The target is a DUF2605 domain-containing protein from Cyanophyceae.

Target sequence: MPDHSDSAELLTAVLKPLLEDFQEWFQQSLNLLESKPISFLSPEQQTQLAHRVKTALAEAQTAQMLLRATNSQVGVEASQVLTWHSLVAECWAVSRRLRQENAANG

Starting binder sequence: MSEEEKKEKELKKVIQIIDILIERAEIALKQKDKDSEMVRYIKKLFKKLIKELEKVIKKYGFNDELEKALEKLKAVYKELSN

This is the structural model for those sequences.
């Protein structure tokens, strides 16, 4: 029987939906970044951002699988969450600007 | 490391993560991008978080700091849903 602690279960309660959220956002962002050139990004900027998003998606997928496989004994550090959150903010800024440009051209 | 120190460290990590998420939601609210994909994902995340945290807190009971964080999540979720 795996050991439980109430604080580990609490951390898992936060991490499970959080990891799902990161994966959904990163997947959507990757789809956008790989679909067509974005006019306000250089090809190099767009390629580098897509690579960072792909890496983060793989990291979040791995963290979720480890969380399940170790029965919540392997956690994710707050510093990693901060790094992923920063990347989400970058992707959001791109998506927002693209919507604004599409509306203006519209 | 004692069990109490481990519990305190894990609780602090949970609070830090919740605070990060609330900050993200508050930034989205200030930008007034009502149909943004970010607002949609944050609402979905907060709904799941609130449900899971309520289950764990009801089962084990936790301190006032965590309950205050949950109340703030609920308040922000309500604002996002307006």
């Amino acid at each position: 029987m795996p050991d439980h602690s109430d604080s580990a279960e609490l951390l898992t309660a936060v991490l499970k939906p959080l990891l799902e959220d990161f994966q959904e956002w990163f997947q959507q962002s990757l789809n956008l970044l790989e679909s067509k050139p974005i006019s306000f990004l250089s090809p190099e900027q767009q390629t580098q951002l897509a690579h960072r998003v792909k890496t983060a998606l793989a990291e979040a997928q791995t963290a979720q699988m480890l969380l399940r496989a170790t029965n919540s004994q392997v956690g994710v550090e707050a510093s990693q969450v901060l790094t992923w959150h920063s990347l989400v903010a970058e992707c959001w800024a791109v998506s927002r600007r693209l919507r604004q440009e599409n509306a203006a051209n519209g | 490391m004692s069990e109490e120190e481990k519990k305190e460290k894990e609780l602090k990590k949970v609070i830090q993560i919740i605070d990060i998420l609330i900050e993200r939601a508050e930034i989205a609210l200030k930008q007034k991008d009502k149909d943004s994909e970010m607002v949609r994902y944050i609402k979905k995340l907060f709904k799941k978080l609130i449900k899971e945290l309520e289950k764990v807190i009801k089962k084990y009971g936790f301190n006032d700091e965590l309950e205050k964080a949950l109340e703030k999540l609920k308040a922000v979720y309500k604002e996002l849903s307006n």

All structures and effects on binding described here are computed and have not been tested experimentally.

With the starting binder as the template, what happens on mutating Val14 to His, Lys48 to Ile and Leu66 to Tyr?

Prediction: The calculation strongly disfavors this variant. In the template, binder Val14 and Leu66 both touch target Leu10, while binder Lys48 forms a salt bridge with target Glu20. Crowding around Leu10 or losing that charge pair could be responsible, but the variant yields no reliable complex to inspect.

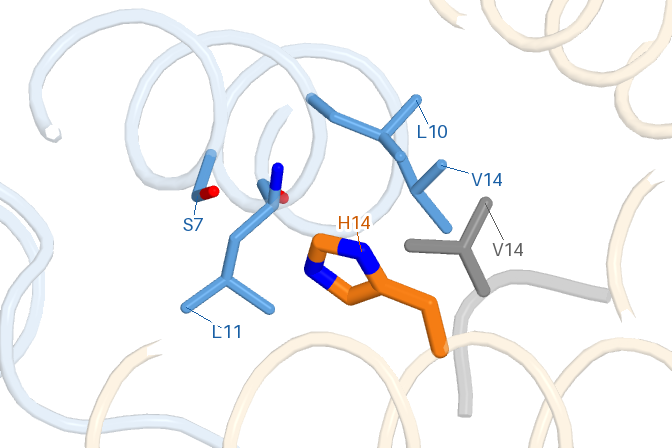
Binder Val14 to His near target Leu10 and Leu11, with the old side chain gray, the new one orange and target residues blue. Dashes in these pictures mark polar contacts in a single prediction; the text goes by what most predictions agree on, which may be fewer bonds.

How does the binder respond to Lys13 to Gln, Leu45 to Glu and Glu52 to Asp?

Prediction: Together they are expected to hurt. Binder Gln13 trades a salt bridge with target Glu77 for a hydrogen bond to the target's Val76 backbone, and the shorter Asp52 only grazes target Ala13. Binder Glu45 brings charge against target Leu18 and loses contact with Pro17 and Asp21, plausibly a poor exchange for leucine.

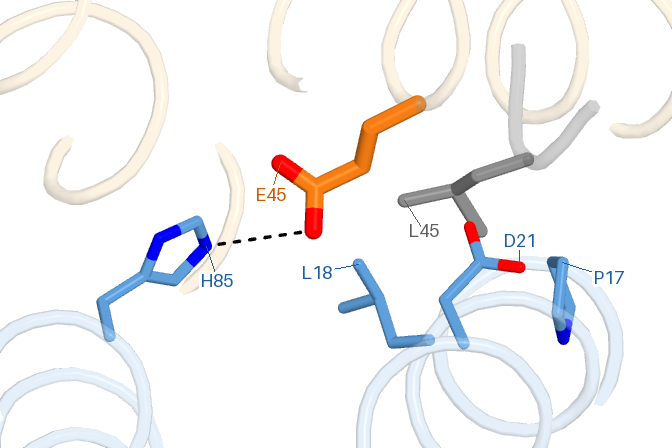
Binder Leu45 to Glu, with target Pro17, Leu18 and Asp21.

What about Lys7 to Leu, Gln16 to Val and Gln31 to Phe?

Prediction: Computed binding is essentially unchanged, and the template stays. The binder gives up a salt bridge from Lys7 to target Asp6 and a hydrogen bond from Gln31 to target Arg96. Its Leu7 now rests on target Ser7, Val16 still meets Ala78, and Phe31 lies against Trp92 and Arg96, so packing may offset the polar losses.

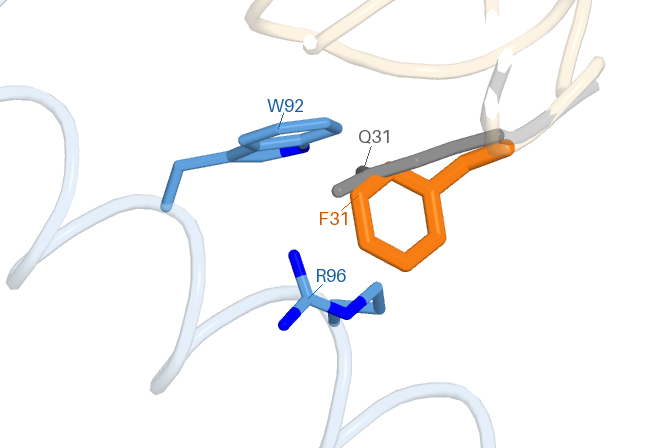
Binder Gln31 to Phe, with target Trp92 and Arg96.

Suppose the mutations are Glu37 to Tyr, Leu45 to Tyr and Phe62 to Tyr?

Prediction: Binding is predicted to weaken sharply, and no dependable pose emerges. Binder Glu37 originally hydrogen-bonds to target Gln28, Phe62 touches target Asp6 and Leu10, and Leu45 fits against target Pro17 and Leu18. A ring may be too bulky at position 45, though the three effects cannot be separated.

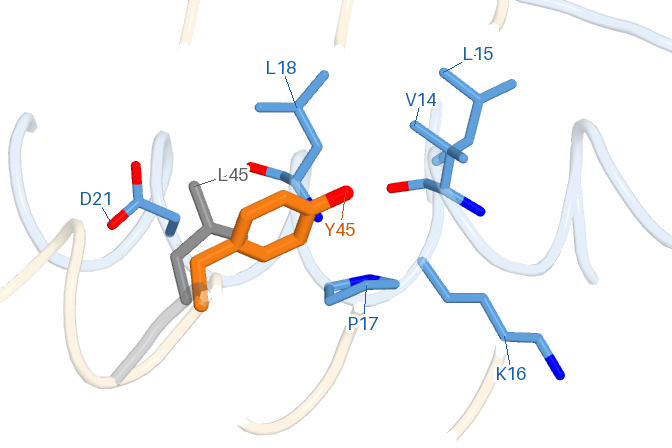
Binder Leu45 to Tyr, overlaid on the template's pose, with target Pro17, Leu18 and Asp21.

Does Asp33 to Asn, in a binder loop, make a difference?

Prediction: The calculation is largely indifferent, so Asp33 stays. Neutral asparagine loses the salt bridge to target Arg99, but binder Glu37 picks up that partner, which may compensate.

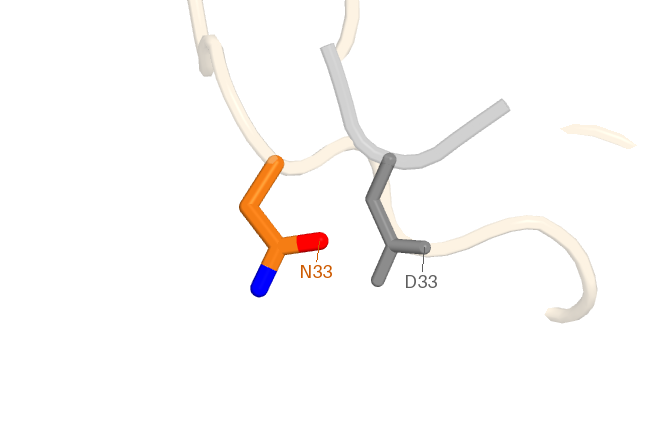
Binder Asp33 to Asn, with the old binder overlaid on the new pose and no target residue near enough to draw.

What follows from Glu10 to Leu, Ile20 to Asn and Phe62 to Val?

Prediction: This combination is disfavored by the calculation. Binder Leu10 cannot make glutamate's hydrogen bonds to target Ser7 and the Ala8 backbone. Polar Asn20 loosens the binder's hold on target Val81, Leu82 and His85, and the smaller Val62 no longer reaches the target. Any of these losses could contribute.

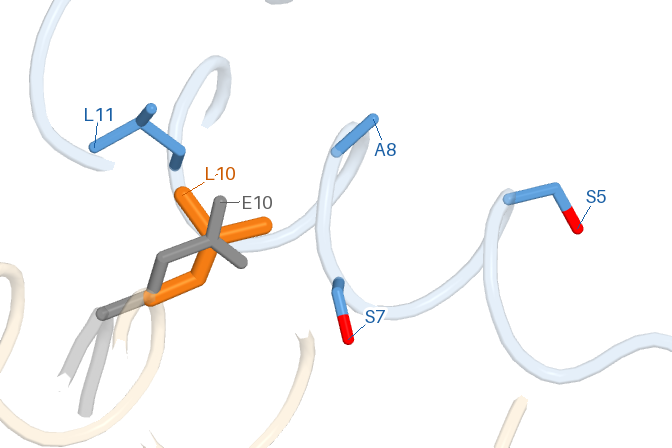
Binder Glu10 to Leu, with target Ser7, Ala8 and Leu11.

What does Ile42 to Tyr do in the binder's second helix?

Prediction: It is predicted to strengthen binding greatly, and this variant becomes the template. Isoleucine made no lasting contact with the target, whereas the longer tyrosine packs against target His85. Binder Lys13 also gains a hydrogen bond to the target's Val76 backbone, although binder Arg24 loses its salt bridge to target Asp21. The ring probably fills space that was left unused.

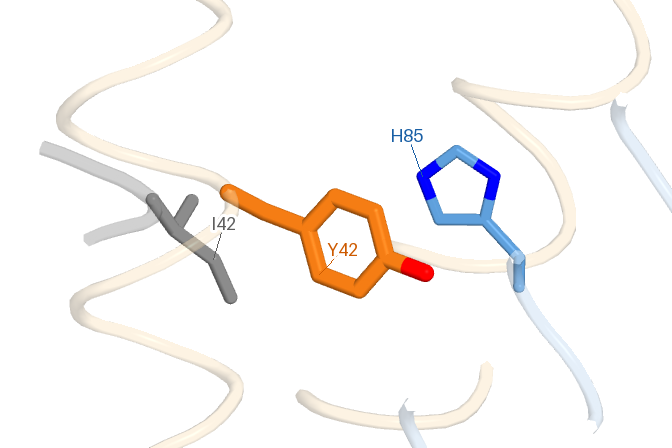
Binder Ile42 to Tyr, with target His85.

On this template, how does Lys13 to Leu fare in the first helix?

Prediction: The mutation is expected to hurt. Binder Lys13 lays its carbon chain on target Leu11 and Val76, while also bonding to the Val76 backbone and pairing with Glu77. Leucine still packs against target Leu11 and its neighbors, but has no amino group for either polar interaction.

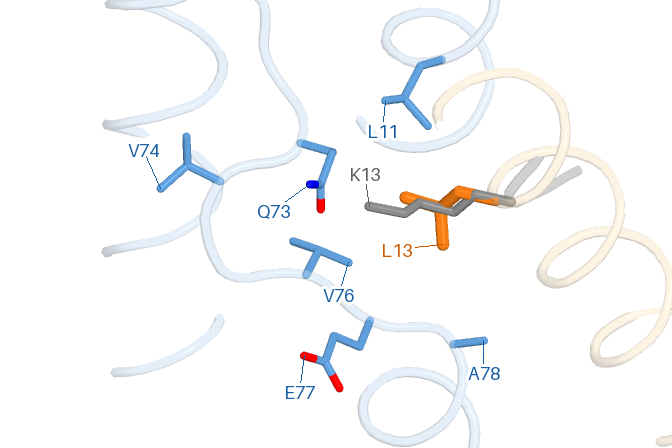
Binder Lys13 to Leu, with target Leu11, Val76 and Glu77.

And Lys13 to Met?

Prediction: The calculation disfavors it heavily. Methionine resembles lysine in shape and touches target Leu11, Val76 and Glu77, yet it too lacks the salt bridge and hydrogen bond. Both results suggest that lysine's charged tip matters, though the contacts do not explain why methionine fares worse than leucine.

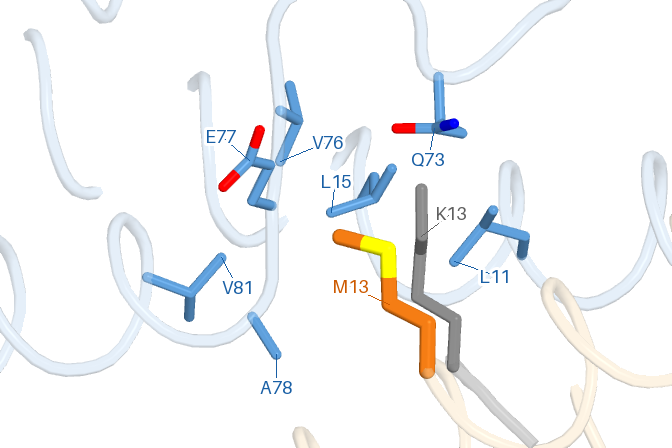
Binder Lys13 to Met, with target Leu11, Val76 and Glu77.

What is the effect of Leu49 to Tyr in the second helix?

Prediction: Weaker binding is predicted. Tyrosine keeps leucine's contact with target Val14 and adds a hydrogen bond to its backbone. However, binder Ile18 loses touch with that valine, and binder Glu37 with target Trp25, suggesting that the ring disturbs the surrounding fit.

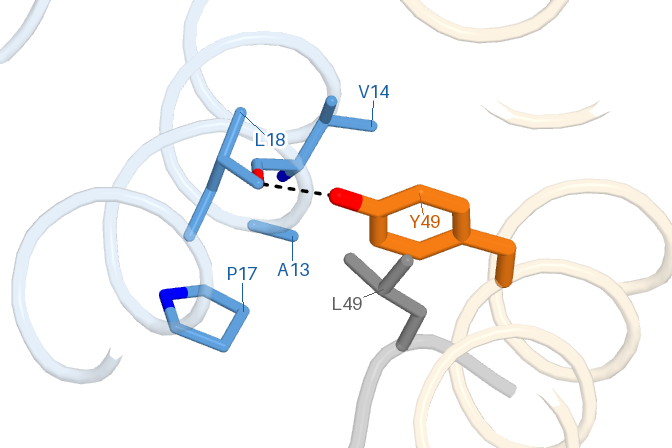
Binder Leu49 to Tyr, with target Val14, Pro17 and Leu18.

How do Glu3 to Asp, Lys7 to Arg and Leu21 to Ala, all in the first helix, work together?

Prediction: They are expected to help substantially, and all three join Tyr42 in the template. Binder Arg7 forms a salt bridge with target Asp6, which lysine lacked in the preceding template, and also touches target His4 and Ser7. Binder Asp3 meets the target's own Asp3, while Ala21 largely withdraws from target His85. A closer fit at the target's N-terminus or more room near His85 could explain the gain, but no mutation can be credited alone.

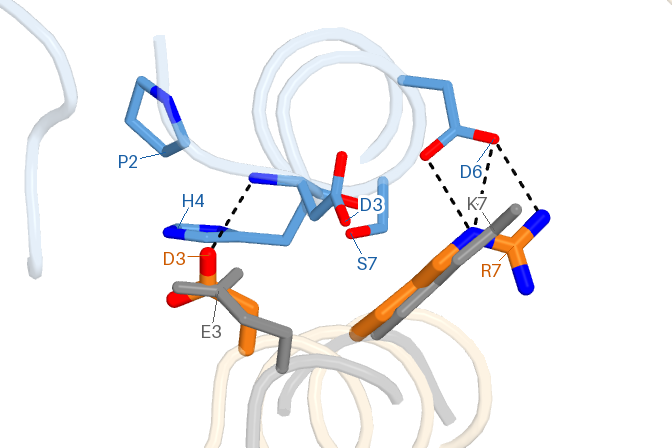
Binder Lys7 to Arg and Glu3 to Asp, with target Asp3, His4, Asp6 and Ser7.

What if Ile18 to Thr, Met38 to Phe and Lys48 to Leu come next?

Prediction: This variant is strongly disfavored, with no trustworthy model of the complex. In the template, binder Ile18 touches target Val14, flexible Met38 nestles among target Trp25, Val88 and Trp92, and Lys48 pairs with target Glu20 and Asp21. Added polarity at 18, a rigid ring at 38 and lost charge at 48 are all possible causes.

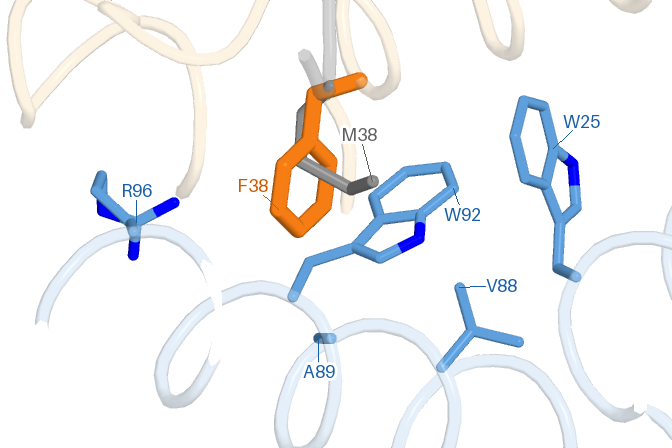
Binder Met38 to Phe, with target Trp25, Val88 and Trp92.

Does Lys44 to Ala in the second helix matter?

Prediction: Little change in binding is expected, and the template keeps Lys44. Alanine removes the salt bridge to target Glu24, and binder Lys48 also lets go of target Glu20. These pairs apparently add little, perhaps because water competes for their charges.

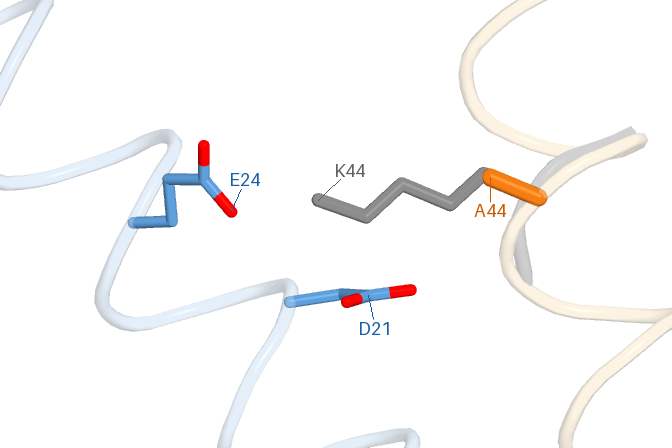
Binder Lys44 to Ala, with target Asp21 and Glu24.

What happens with Leu49 to Trp?

Prediction: The mutation is predicted to weaken binding. Tryptophan retains leucine's contacts with target Val14 and Pro17, reaches Leu18 and hydrogen-bonds to the Val14 backbone, but binder Met38 loses target Trp25. As with tyrosine, a bulky ring seems to gain locally at the expense of packing elsewhere.

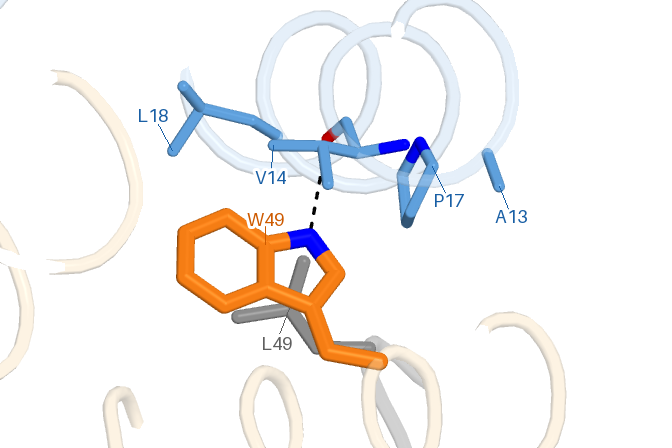
Binder Leu49 to Trp, with target Val14, Pro17 and Leu18.

How about Phe62 to Leu, in the loop after the second helix?

Prediction: The calculation shows no real preference, leaving Phe62 in place. Leucine falls short of target Asp6 and Leu10, which the ring touched, so those contacts appear dispensable.

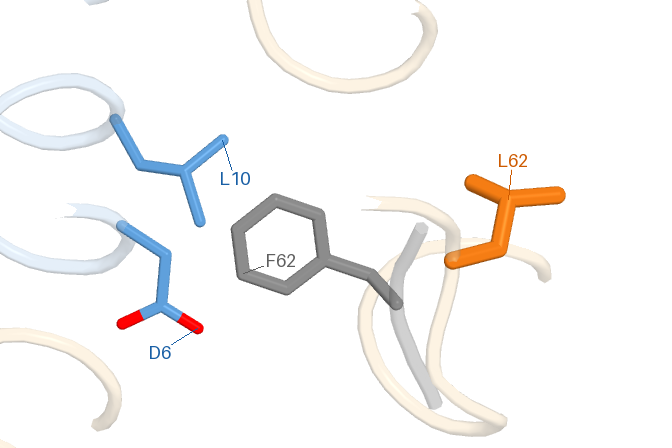
Binder Phe62 to Leu, with target Asp6 and Leu10.

What comes of Arg7 to Glu, Ser36 to Gly and Glu52 to Asn?

Prediction: Expected binding stays about level, and the template is retained. Binder Glu7 puts a like charge beside target Asp6 in place of a salt bridge, and Gly36 gives up a faint contact with target Trp92. New links from binder Asn52 to the target's Ala13 backbone and from binder Asp35 to target Arg99 may compensate. Even so, the result cautions against treating Arg7 as essential.

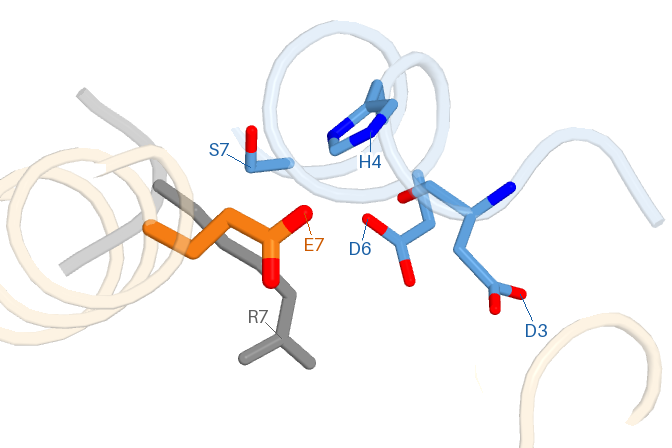
Binder Arg7 to Glu, with target His4, Asp6 and Ser7.

The best design overall carries Glu3 to Asp, Lys7 to Arg, Leu21 to Ala and Ile42 to Tyr, and is predicted to bind far better than the starting binder.

Final binder sequence: MSDEEKREKELKKVIQIIDIAIERAEIALKQKDKDSEMVRYYKKLFKKLIKELEKVIKKYGFNDELEKALEKLKAVYKELSN

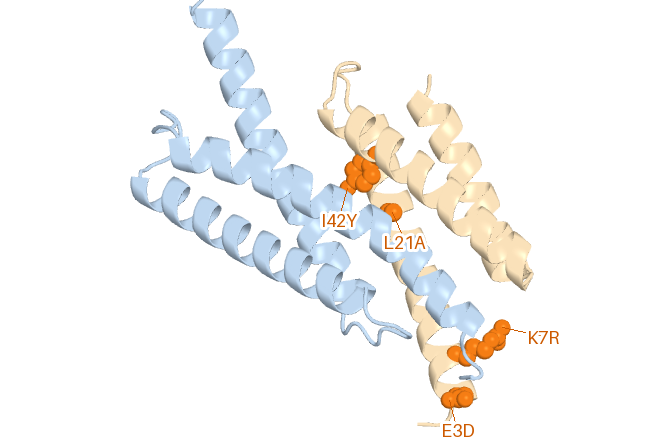
The final complex, with the target pale blue, the binder pale orange and side chains that differ from the start as orange spheres.

The predictions favor a binder that covers the target's Leu10, Leu11, Val14, Pro17 and Leu18 with medium-sized hydrophobic side chains, here at binder positions 14, 17, 18, 45 and 49. Binder Ile20 and Met38 extend this surface toward target Leu82 and Trp92, although most of these positions were never varied alone. The clearest preferences are for tyrosine at binder position 42, against target His85, and lysine at 13, beside target Val76 and Glu77. Binder Asp3, Arg7 and Ala21 are favored as a set, while positions 33, 44 and 62 tolerate the substitutions made singly.

The calculations argue against uncharged replacements for binder Lys13 and large rings at position 49. More tentatively, since the evidence comes from combined mutations, they discourage adding bulk or polarity to the hydrophobic face and removing the charge of binder Lys48.